# Binder variants against the quinol monooxygenase YgiN

The target is the quinol monooxygenase YgiN from Pseudonocardiaceae.

Target sequence: MILTITELLVVPGAEAEFLIAVDKALPELLGAAGCHSARLVRCTSAPERFVLLSEWATLESHTEDFYRSEAFLRWRDAVSEHLCEPPRVEHAEDLTGLITR

Starting minibinder sequence: MTKEEMLEIAKKYSKKDEELFEAMVKIAGPGMKNWYKKHIKEIKSLLSEVAEAMKEGPDSPKNKEIIKEYKLKSKDGFMFGEDEIEVLAAVVLN

Structure prediction before any mutation:
Amino acid sequence: MILTITELLVVPGAEAEFLIAVDKALPELLGAAGCHSARLVRCTSAPERFVLLSEWATLESHTEDFYRSEAFLRWRDAVSEHLCEPPRVEHAEDLTGLITR
Amino acid sequence: MTKEEMLEIAKKYSKKDEELFEAMVKIAGPGMKNWYKKHIKEIKSLLSEVAEAMKEGPDSPKNKEIIKEYKLKSKDGFMFGEDEIEVLAAVVLN
Repeated sequence: MILTITELLVVPGAEAEFLIAVDKALPELLGAAGCHSARLVRCTSAPERFVLLSEWATLESHTEDFYRSEAFLRWRDAVSEHLCEPPRVEHAEDLTGLITR
Repeated sequence: MTKEEMLEIAKKYSKKDEELFEAMVKIAGPGMKNWYKKHIKEIKSLLSEVAEAMKEGPDSPKNKEIIKEYKLKSKDGFMFGEDEIEVLAAVVLN
């Protein structure tokens, strides 16, 4: 299981439009093979900064399969409309299952 | 847009920075146009690497590997689909 951490810097003032666009496009991400979940969060101290947290079966399901899909292009078009810069994307192992308590 | 439609658009543009910028907007959409303009030389340099690999054939294993590395290592990987990268690299060869 891979957690993908996507930082999204929205043009100040366009946050509501961005959220509407993401909400409409979210099925493209969640419907992708290997995508298990998605959660969008907002930085409380910087309202234009969002983080998309998504879970993927494998690194390749995101970096190869999704990025090559038509769904990715529709997702990219929706997400990029209101951004200041391209998203910053990082992939991480979820170690929560190894941590007790 | 199909790759064939993208290639027809690409024929109208040269590798000159201003024309490559317009090709990016037409092919990949206007959403990140300010970023394209600000970083045009960096993007062009990366596309030139793809264009060199394409001289071995667009379907060669080397070309596919370079495009994969491009998408993994750069912010531009999110902005451009795989076909769009190949088409824009072809503009760099015009």

All structures and binding effects here are computed, not measured, and may be mistaken.

## Around target R76 and E85

Trial 1 makes two swaps in the binder, S to G at position 14 and D to E at position 76. Neither old residue has a steady contact with the target. The pair is expected to help and becomes the running best. The new residues make no steady contact either, and binder F78 leaves target W75, so the contacts do not explain the gain.

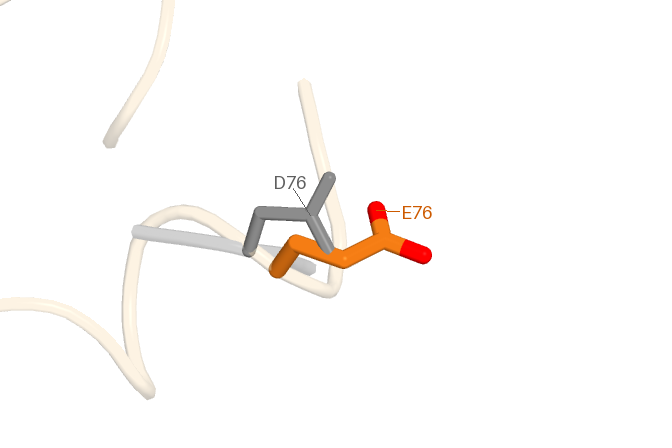
D to E at position 76, with the old side chain gray and the new one orange; target residues, blue in close-ups, are too distant to appear here. Throughout, dashed lines are the polar contacts of just the one model drawn; the discussion ignores those that don't recur across predictions.

Trial 2 tries M to Y at position 79 and E to V at position 84. Binder M79 lies against target R76, S80, P86 and P87 and makes a backbone hydrogen bond to that arginine, with which binder E84 forms a salt bridge. These swaps are expected to hurt badly. No reliable binding pose emerges. Valine cannot keep the salt bridge and tyrosine may crowd the methionine's site, but the effects cannot be separated.

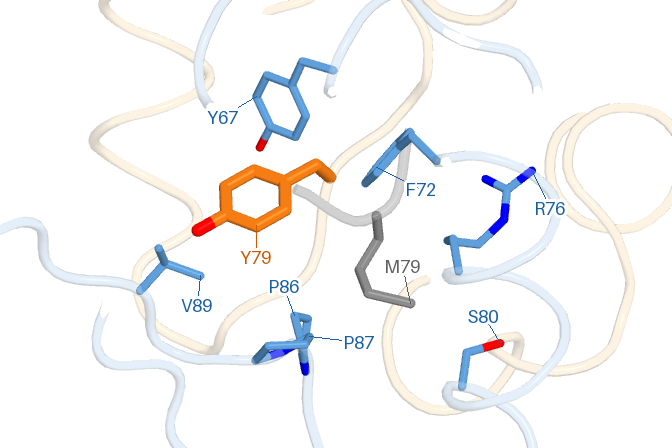
M to Y at position 79, overlaid on the earlier pose near target F72, R76, S80, P86 and P87.

Trial 3 is K to Y at position 75, where the binder's lysine pairs with target E85 and rests on P86. The swap is expected to hurt. Tyrosine keeps the proline contact but loses the salt bridge, and the binder shifts, also breaking the bridge from its K68 to target E64. A positive charge probably suits this acidic neighborhood better than a neutral ring.

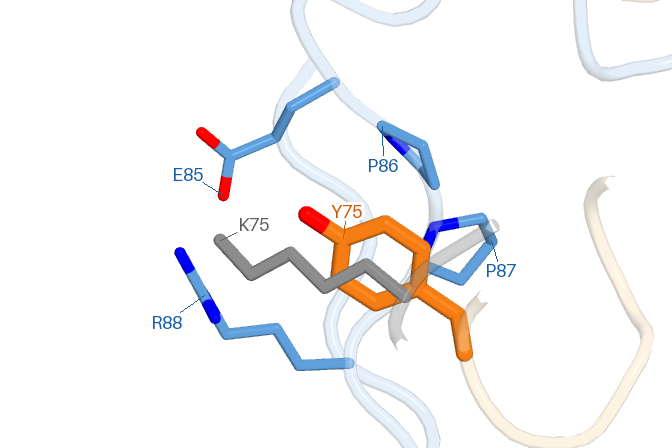
K to Y at position 75, with target E85, P86, P87 and R88.

Trial 4 combines A to E at position 28 with E to Q at position 84. Binder A28 grazes target R76 and D77, while binder E84 pairs with the arginine. The combination is expected to hurt severely, and the binder cannot be placed with confidence. Glutamine has roughly glutamate's shape without its charge, which suggests the charge matters, although the new binder E28 could also be repelled by target D77.

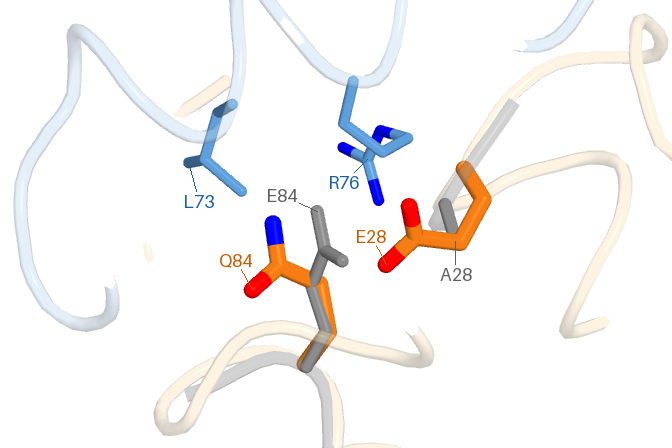
A to E at position 28 and E to Q at position 84, overlaid on the earlier pose beside target L73 and R76.

## The target's L83–P86 loop and Y67 patch

Trial 5 brings I to L at position 9, W to I at position 35 and G to S at position 81. Binder I9 has no steady target contact, W35 lies on target E85 and P86, and binder G81 skims target F72, L73 and R76. The set is expected to help greatly, and all three swaps enter the running best.

Binder I35 now covers target L83, C84, E85 and P86, whereas binder L9 still has no partner and S81 makes only glancing contacts. The pose shifts so that binder K38 pairs with target E85, binder H39 meets target P86, and binder K75 rests on target Y67. A smaller, branched side chain at position 35 plausibly lets its helix settle against the loop, though this trial does not isolate that swap.

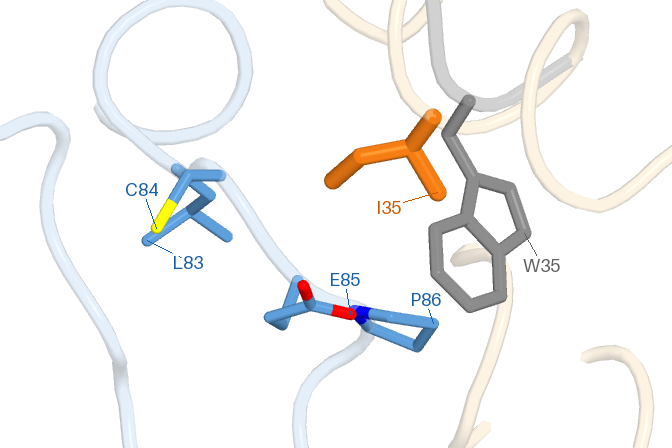
W to I at position 35, with target L83, C84, E85 and P86.

Trial 6 makes L to P at position 72, E to R at position 76 and E to R at position 84. In the running best, binder L72 touches target T63 and Y67. Binder E76 now lies against target Y67 and V89 and hydrogen-bonds to H91, and binder E84 still pairs with target R76. Together the swaps are expected to hurt a great deal, leaving no dependable pose. Proline may disrupt the binder's fourth helix, and arginine at position 84 would face another positive charge.

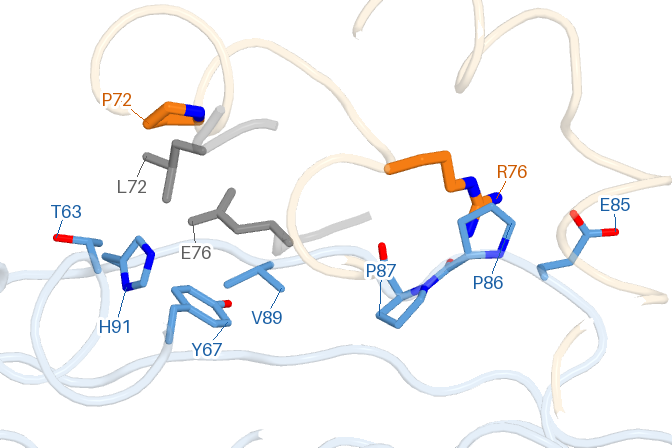
E to R at position 76 and L to P at position 72, overlaid on the earlier pose near target T63, Y67, V89 and H91.

Trial 7 tests G to K at position 31, E to F at position 76 and M to Q at position 79. Binder G31 brushes target S80 and E81, binder E76 meets target Y67, V89 and H91, and binder M79 sits among target F72, R76 and P87. This variant is expected to hurt heavily. In a shifted pose, the lysine reaches target D77 and E81, the phenylalanine moves to target P86, and the glutamine hydrogen-bonds to target S80. These contacts apparently cannot replace those of the glutamate and methionine.

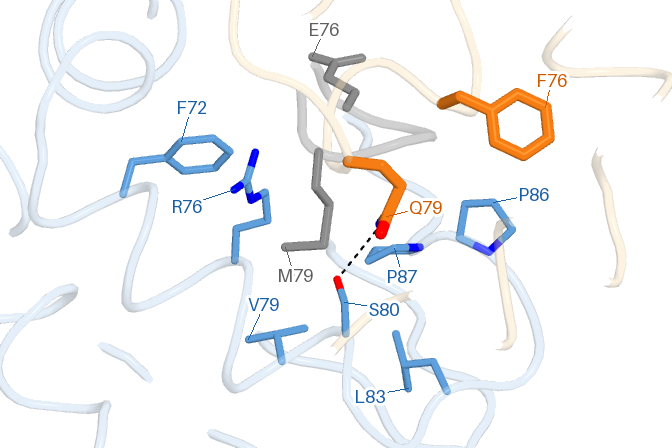
M to Q at position 79 and E to F at position 76, with target F72, R76, S80, P86 and P87.

Trial 8 is I to Y at position 35, where the isoleucine spans target L83 through P86. On its own, this swap is expected to hurt sharply. Tyrosine reaches only target E85 and P86, as tryptophan did. The binder moves, and its K38 and H39 lose their respective holds on those residues. Both aromatics give the same limited contact, suggesting that this loop prefers a compact aliphatic side chain.

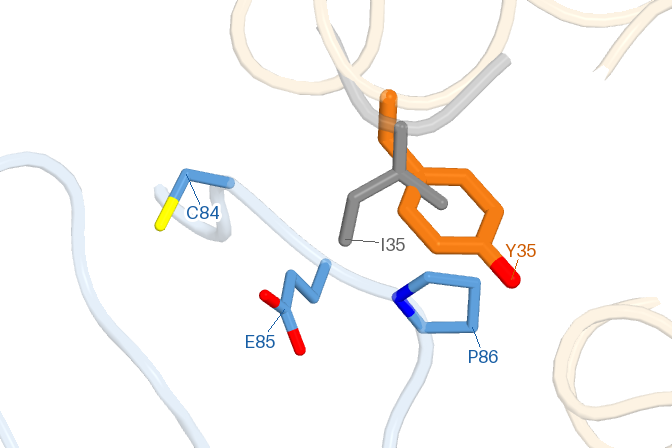
I to Y at position 35, with the old binder overlaid on the new pose beside target C84, E85 and P86.

Trial 9 isolates E to R at position 76, replacing the glutamate that contacts target Y67, V89 and H91. It is expected to hurt badly. The arginine finds no steady partner, the pose shifts, and binder I35 slips off target L83 and C84. The glutamate probably steadies the whole arrangement, with a reach and hydrogen-bond acceptor that arginine cannot mimic.

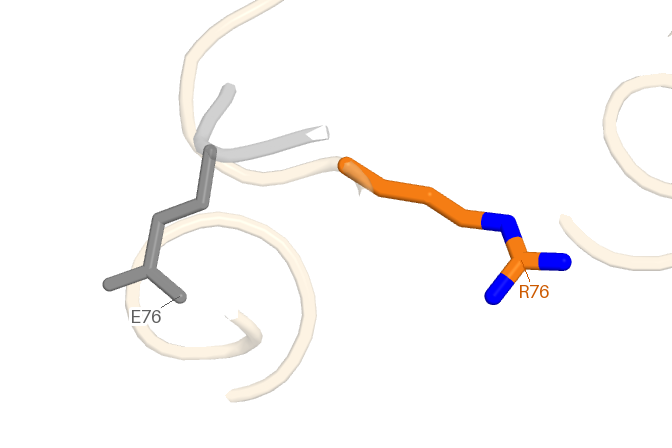
E to R at position 76, with the old binder overlaid on the new pose and no target residue near enough to draw.

## The rim near target S80 and R76, and beyond

Trial 10 pairs M to L at position 32 with F to W at position 80. Binder M32 rests on target S80, and binder F80 lightly touches target F72 and R76. The pair is expected to hurt considerably. Leucine keeps the serine contact and tryptophan grazes the arginine, but binder L72 loses target T63 and binder E76 loses target Y67. The changed shapes may disturb the binder's own packing.

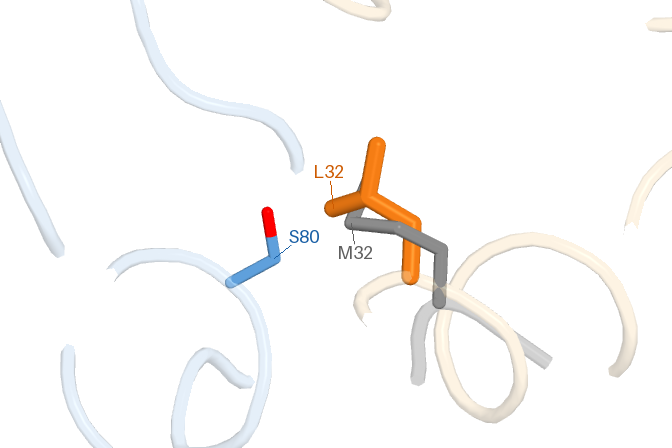
M to L at position 32, beside target S80.

Trial 11 makes A to W at position 28, M to Q at position 79 and F to M at position 80. Binder A28 and M79 both make backbone hydrogen bonds to target R76. The methionine also nestles among target F72, R76 and P87, while the phenylalanine only skims the surface. The trio is expected to hurt greatly. Glutamine preserves the methionine's contacts and binder M80 stays peripheral, but W28 loses the hydrogen bond. Bulk at position 28 or polarity at position 79 could be responsible.

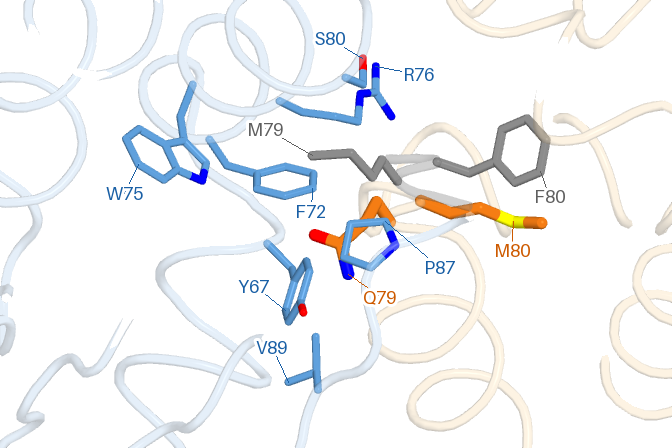
M to Q at position 79 and F to M at position 80, with target Y67, F72, R76 and P87.

In trial 12 the swaps are H to S at position 39, E to F at position 82 and E to Y at position 84. Binder H39 hydrogen-bonds to target E85 and touches P86, while the two glutamates pair with target R68 and R76, respectively. The changes are expected to hurt severely, and no convincing pose is found. Losing both salt bridges is a likely cause, though the shorter side chain at position 39 may contribute.

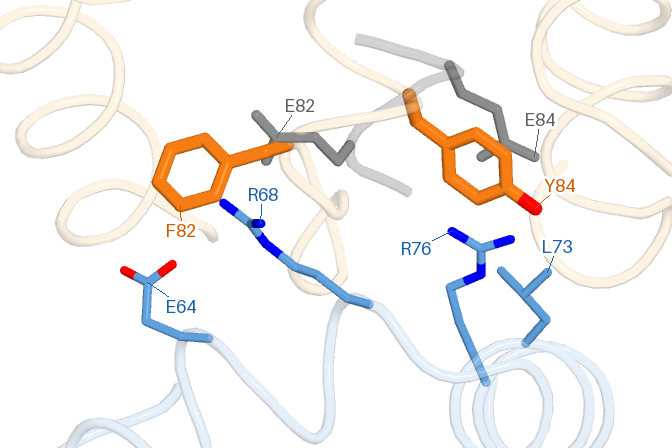
E to Y at position 84 and E to F at position 82, with target E64, R68, L73 and R76.

Trial 13 is K to E at position 12, a site in the binder's first helix with no steady target contact. The charge reversal is expected to hurt a great deal. Glutamate has no steady partner either, so the contacts offer no explanation.

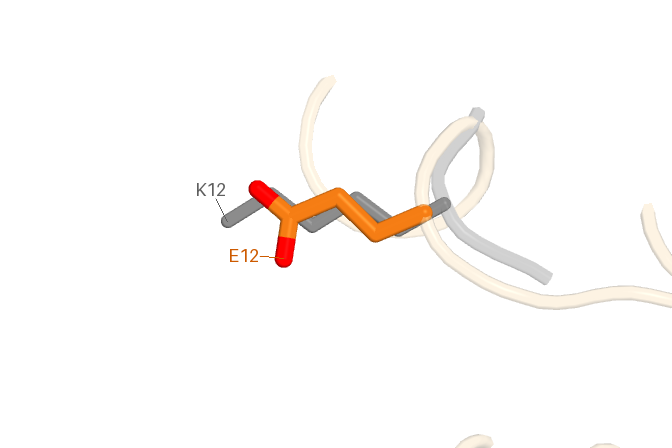
K to E at position 12, with no target residue close enough to show.

Trial 14 tries A to Q at position 28, where alanine makes a backbone hydrogen bond to target R76. This is expected to hurt substantially. Glutamine lies against the arginine, but the hydrogen bond disappears, and contacts gained elsewhere do not compensate. As with tryptophan, a larger side chain seems to interfere with the close approach that alanine allows.

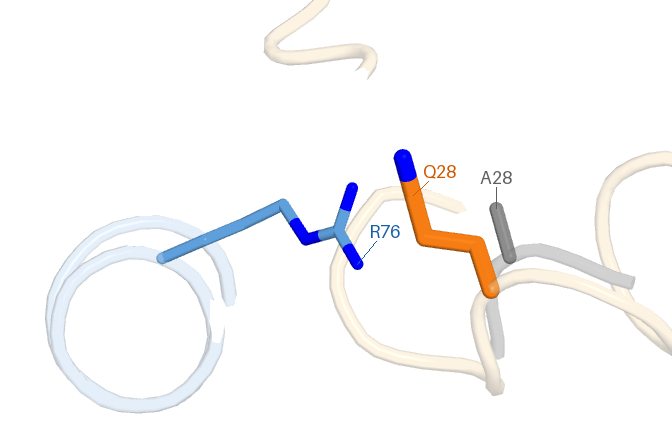
A to Q at position 28, beside target R76.

## From target F72 across to E85

Trial 15 is S to G at position 81, restoring the starting residue in a binder loop where serine brushes target Y67, F72, L73 and R76. The swap is expected to help and joins the running best. Glycine skims the same residues except the tyrosine, so the contacts explain little; its backbone freedom may suit the loop. This also suggests that the gain in trial 5 comes from position 35, position 9 or both.

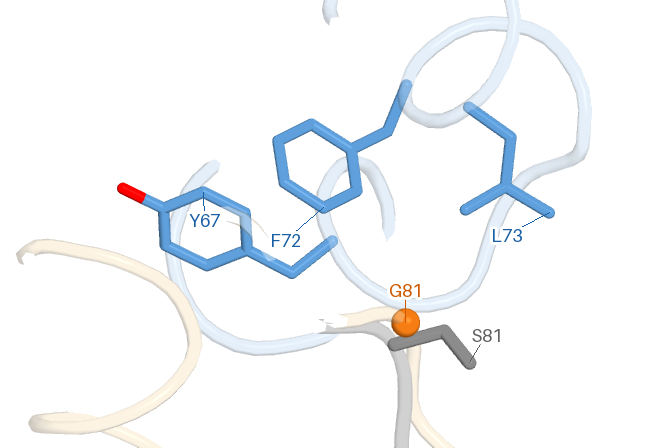
S to G at position 81, with target Y67, F72 and L73.

Trial 16 combines L to Q at position 72, E to D at position 76 and G to T at position 81. The leucine covers target T63 and Y67, the glutamate reaches target Y67, V89 and H91, and the glycine grazes target F72, L73 and R76. These swaps are expected to hurt heavily. Glutamine makes no steady contact, aspartate only hydrogen-bonds to target Y67, and threonine leans on target F72. Lost hydrophobic packing, a shorter acid and a stiffer loop could each play a part.

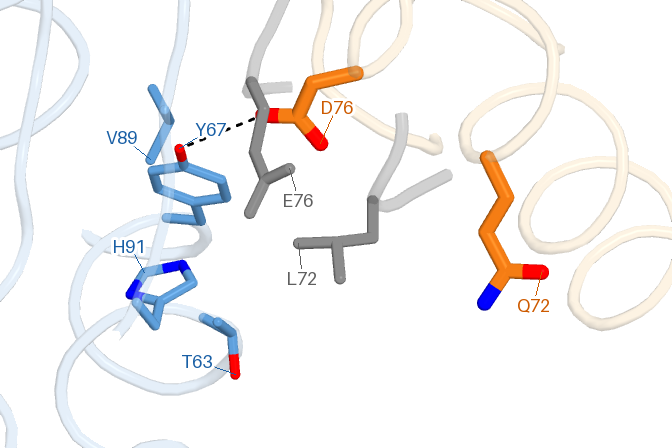
E to D at position 76 and L to Q at position 72, with target T63, Y67, V89 and H91.

Trial 17 makes A to P at position 28, M to G at position 32 and L to Q at position 72. The old residues supply, in turn, a backbone hydrogen bond to target R76, contact with target S80, and packing against target T63 and Y67. The set is expected to hurt badly, with no trustworthy pose remaining. Proline may distort the binder's second helix, while the other swaps remove hydrophobic surface.

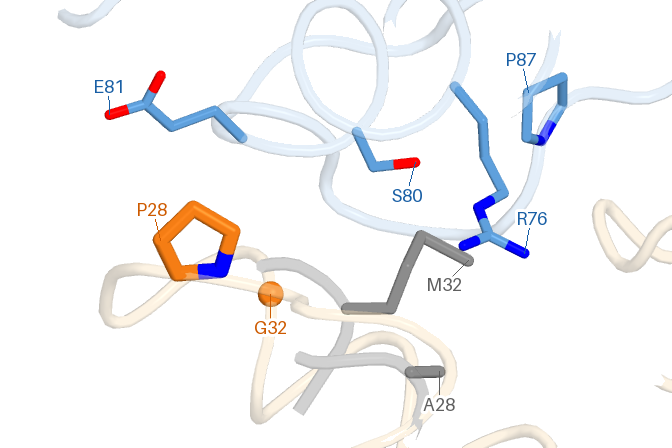
M to G at position 32 and A to P at position 28, with target R76, S80, E81 and P87.

Trial 18 tests K to L at position 38 and E to W at position 84, whose old side chains form salt bridges with target E85 and R76, respectively. Replacing them is expected to hurt severely. The binder has no well-defined placement, plausibly because neither hydrophobic residue can supply the missing charge.

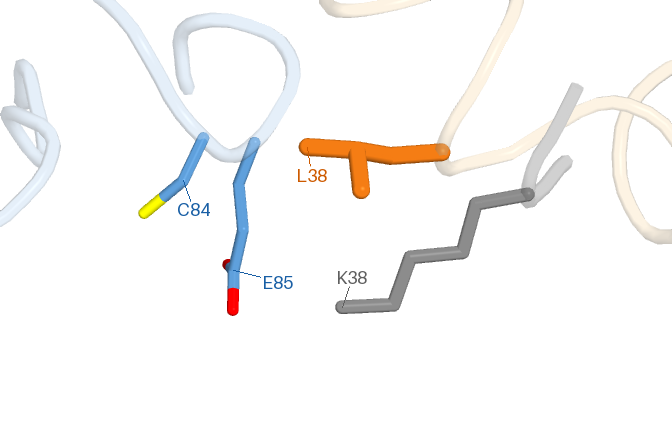
K to L at position 38, with target C84 and E85.

## The whole interface

The best design overall comes from trial 15 and is predicted to bind far better than the start. It carries I to L at position 9, S to G at position 14, W to I at position 35 and D to E at position 76.

Final sequence: MTKEEMLELAKKYGKKDEELFEAMVKIAGPGMKNIYKKHIKEIKSLLSEVAEAMKEGPDSPKNKEIIKEYKLKSKEGFMFGEDEIEVLAAVVLN

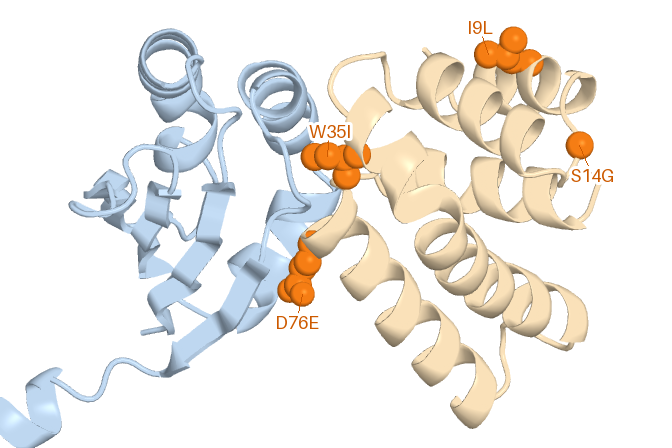
The final complex, with the target pale blue, the binder pale orange and the side chains that differ from the start as orange spheres.

The predictions favor nonaromatic hydrophobic side chains at several binder sites: isoleucine at 35 against the target's L83–P86 loop, leucine at 72 against target T63 and Y67, and methionine at 79 among target F72, R76 and P87. Only position 35 is tested alone. Binder M32 and F78 add packing against target S80 and P86, respectively.

Around these, the predictions favor complementary polar groups. Binder E82 and E84 pair with target R68 and R76, binder K38 pairs with target E85, and binder E76 reaches target H91. Every variant that replaces binder E84 lacks a reliable pose, although each carries other swaps too. Small residues fare best near the target helix bearing R76, with alanine at binder position 28 and glycine at 81.

The modelled results argue against aromatics at binder positions 35 and 75, bulk at 28, arginine at 76 and removal of the acids that face the target's arginines. They also favor lysine over glutamate at position 12, so a residue without a steady target contact is not necessarily free to change.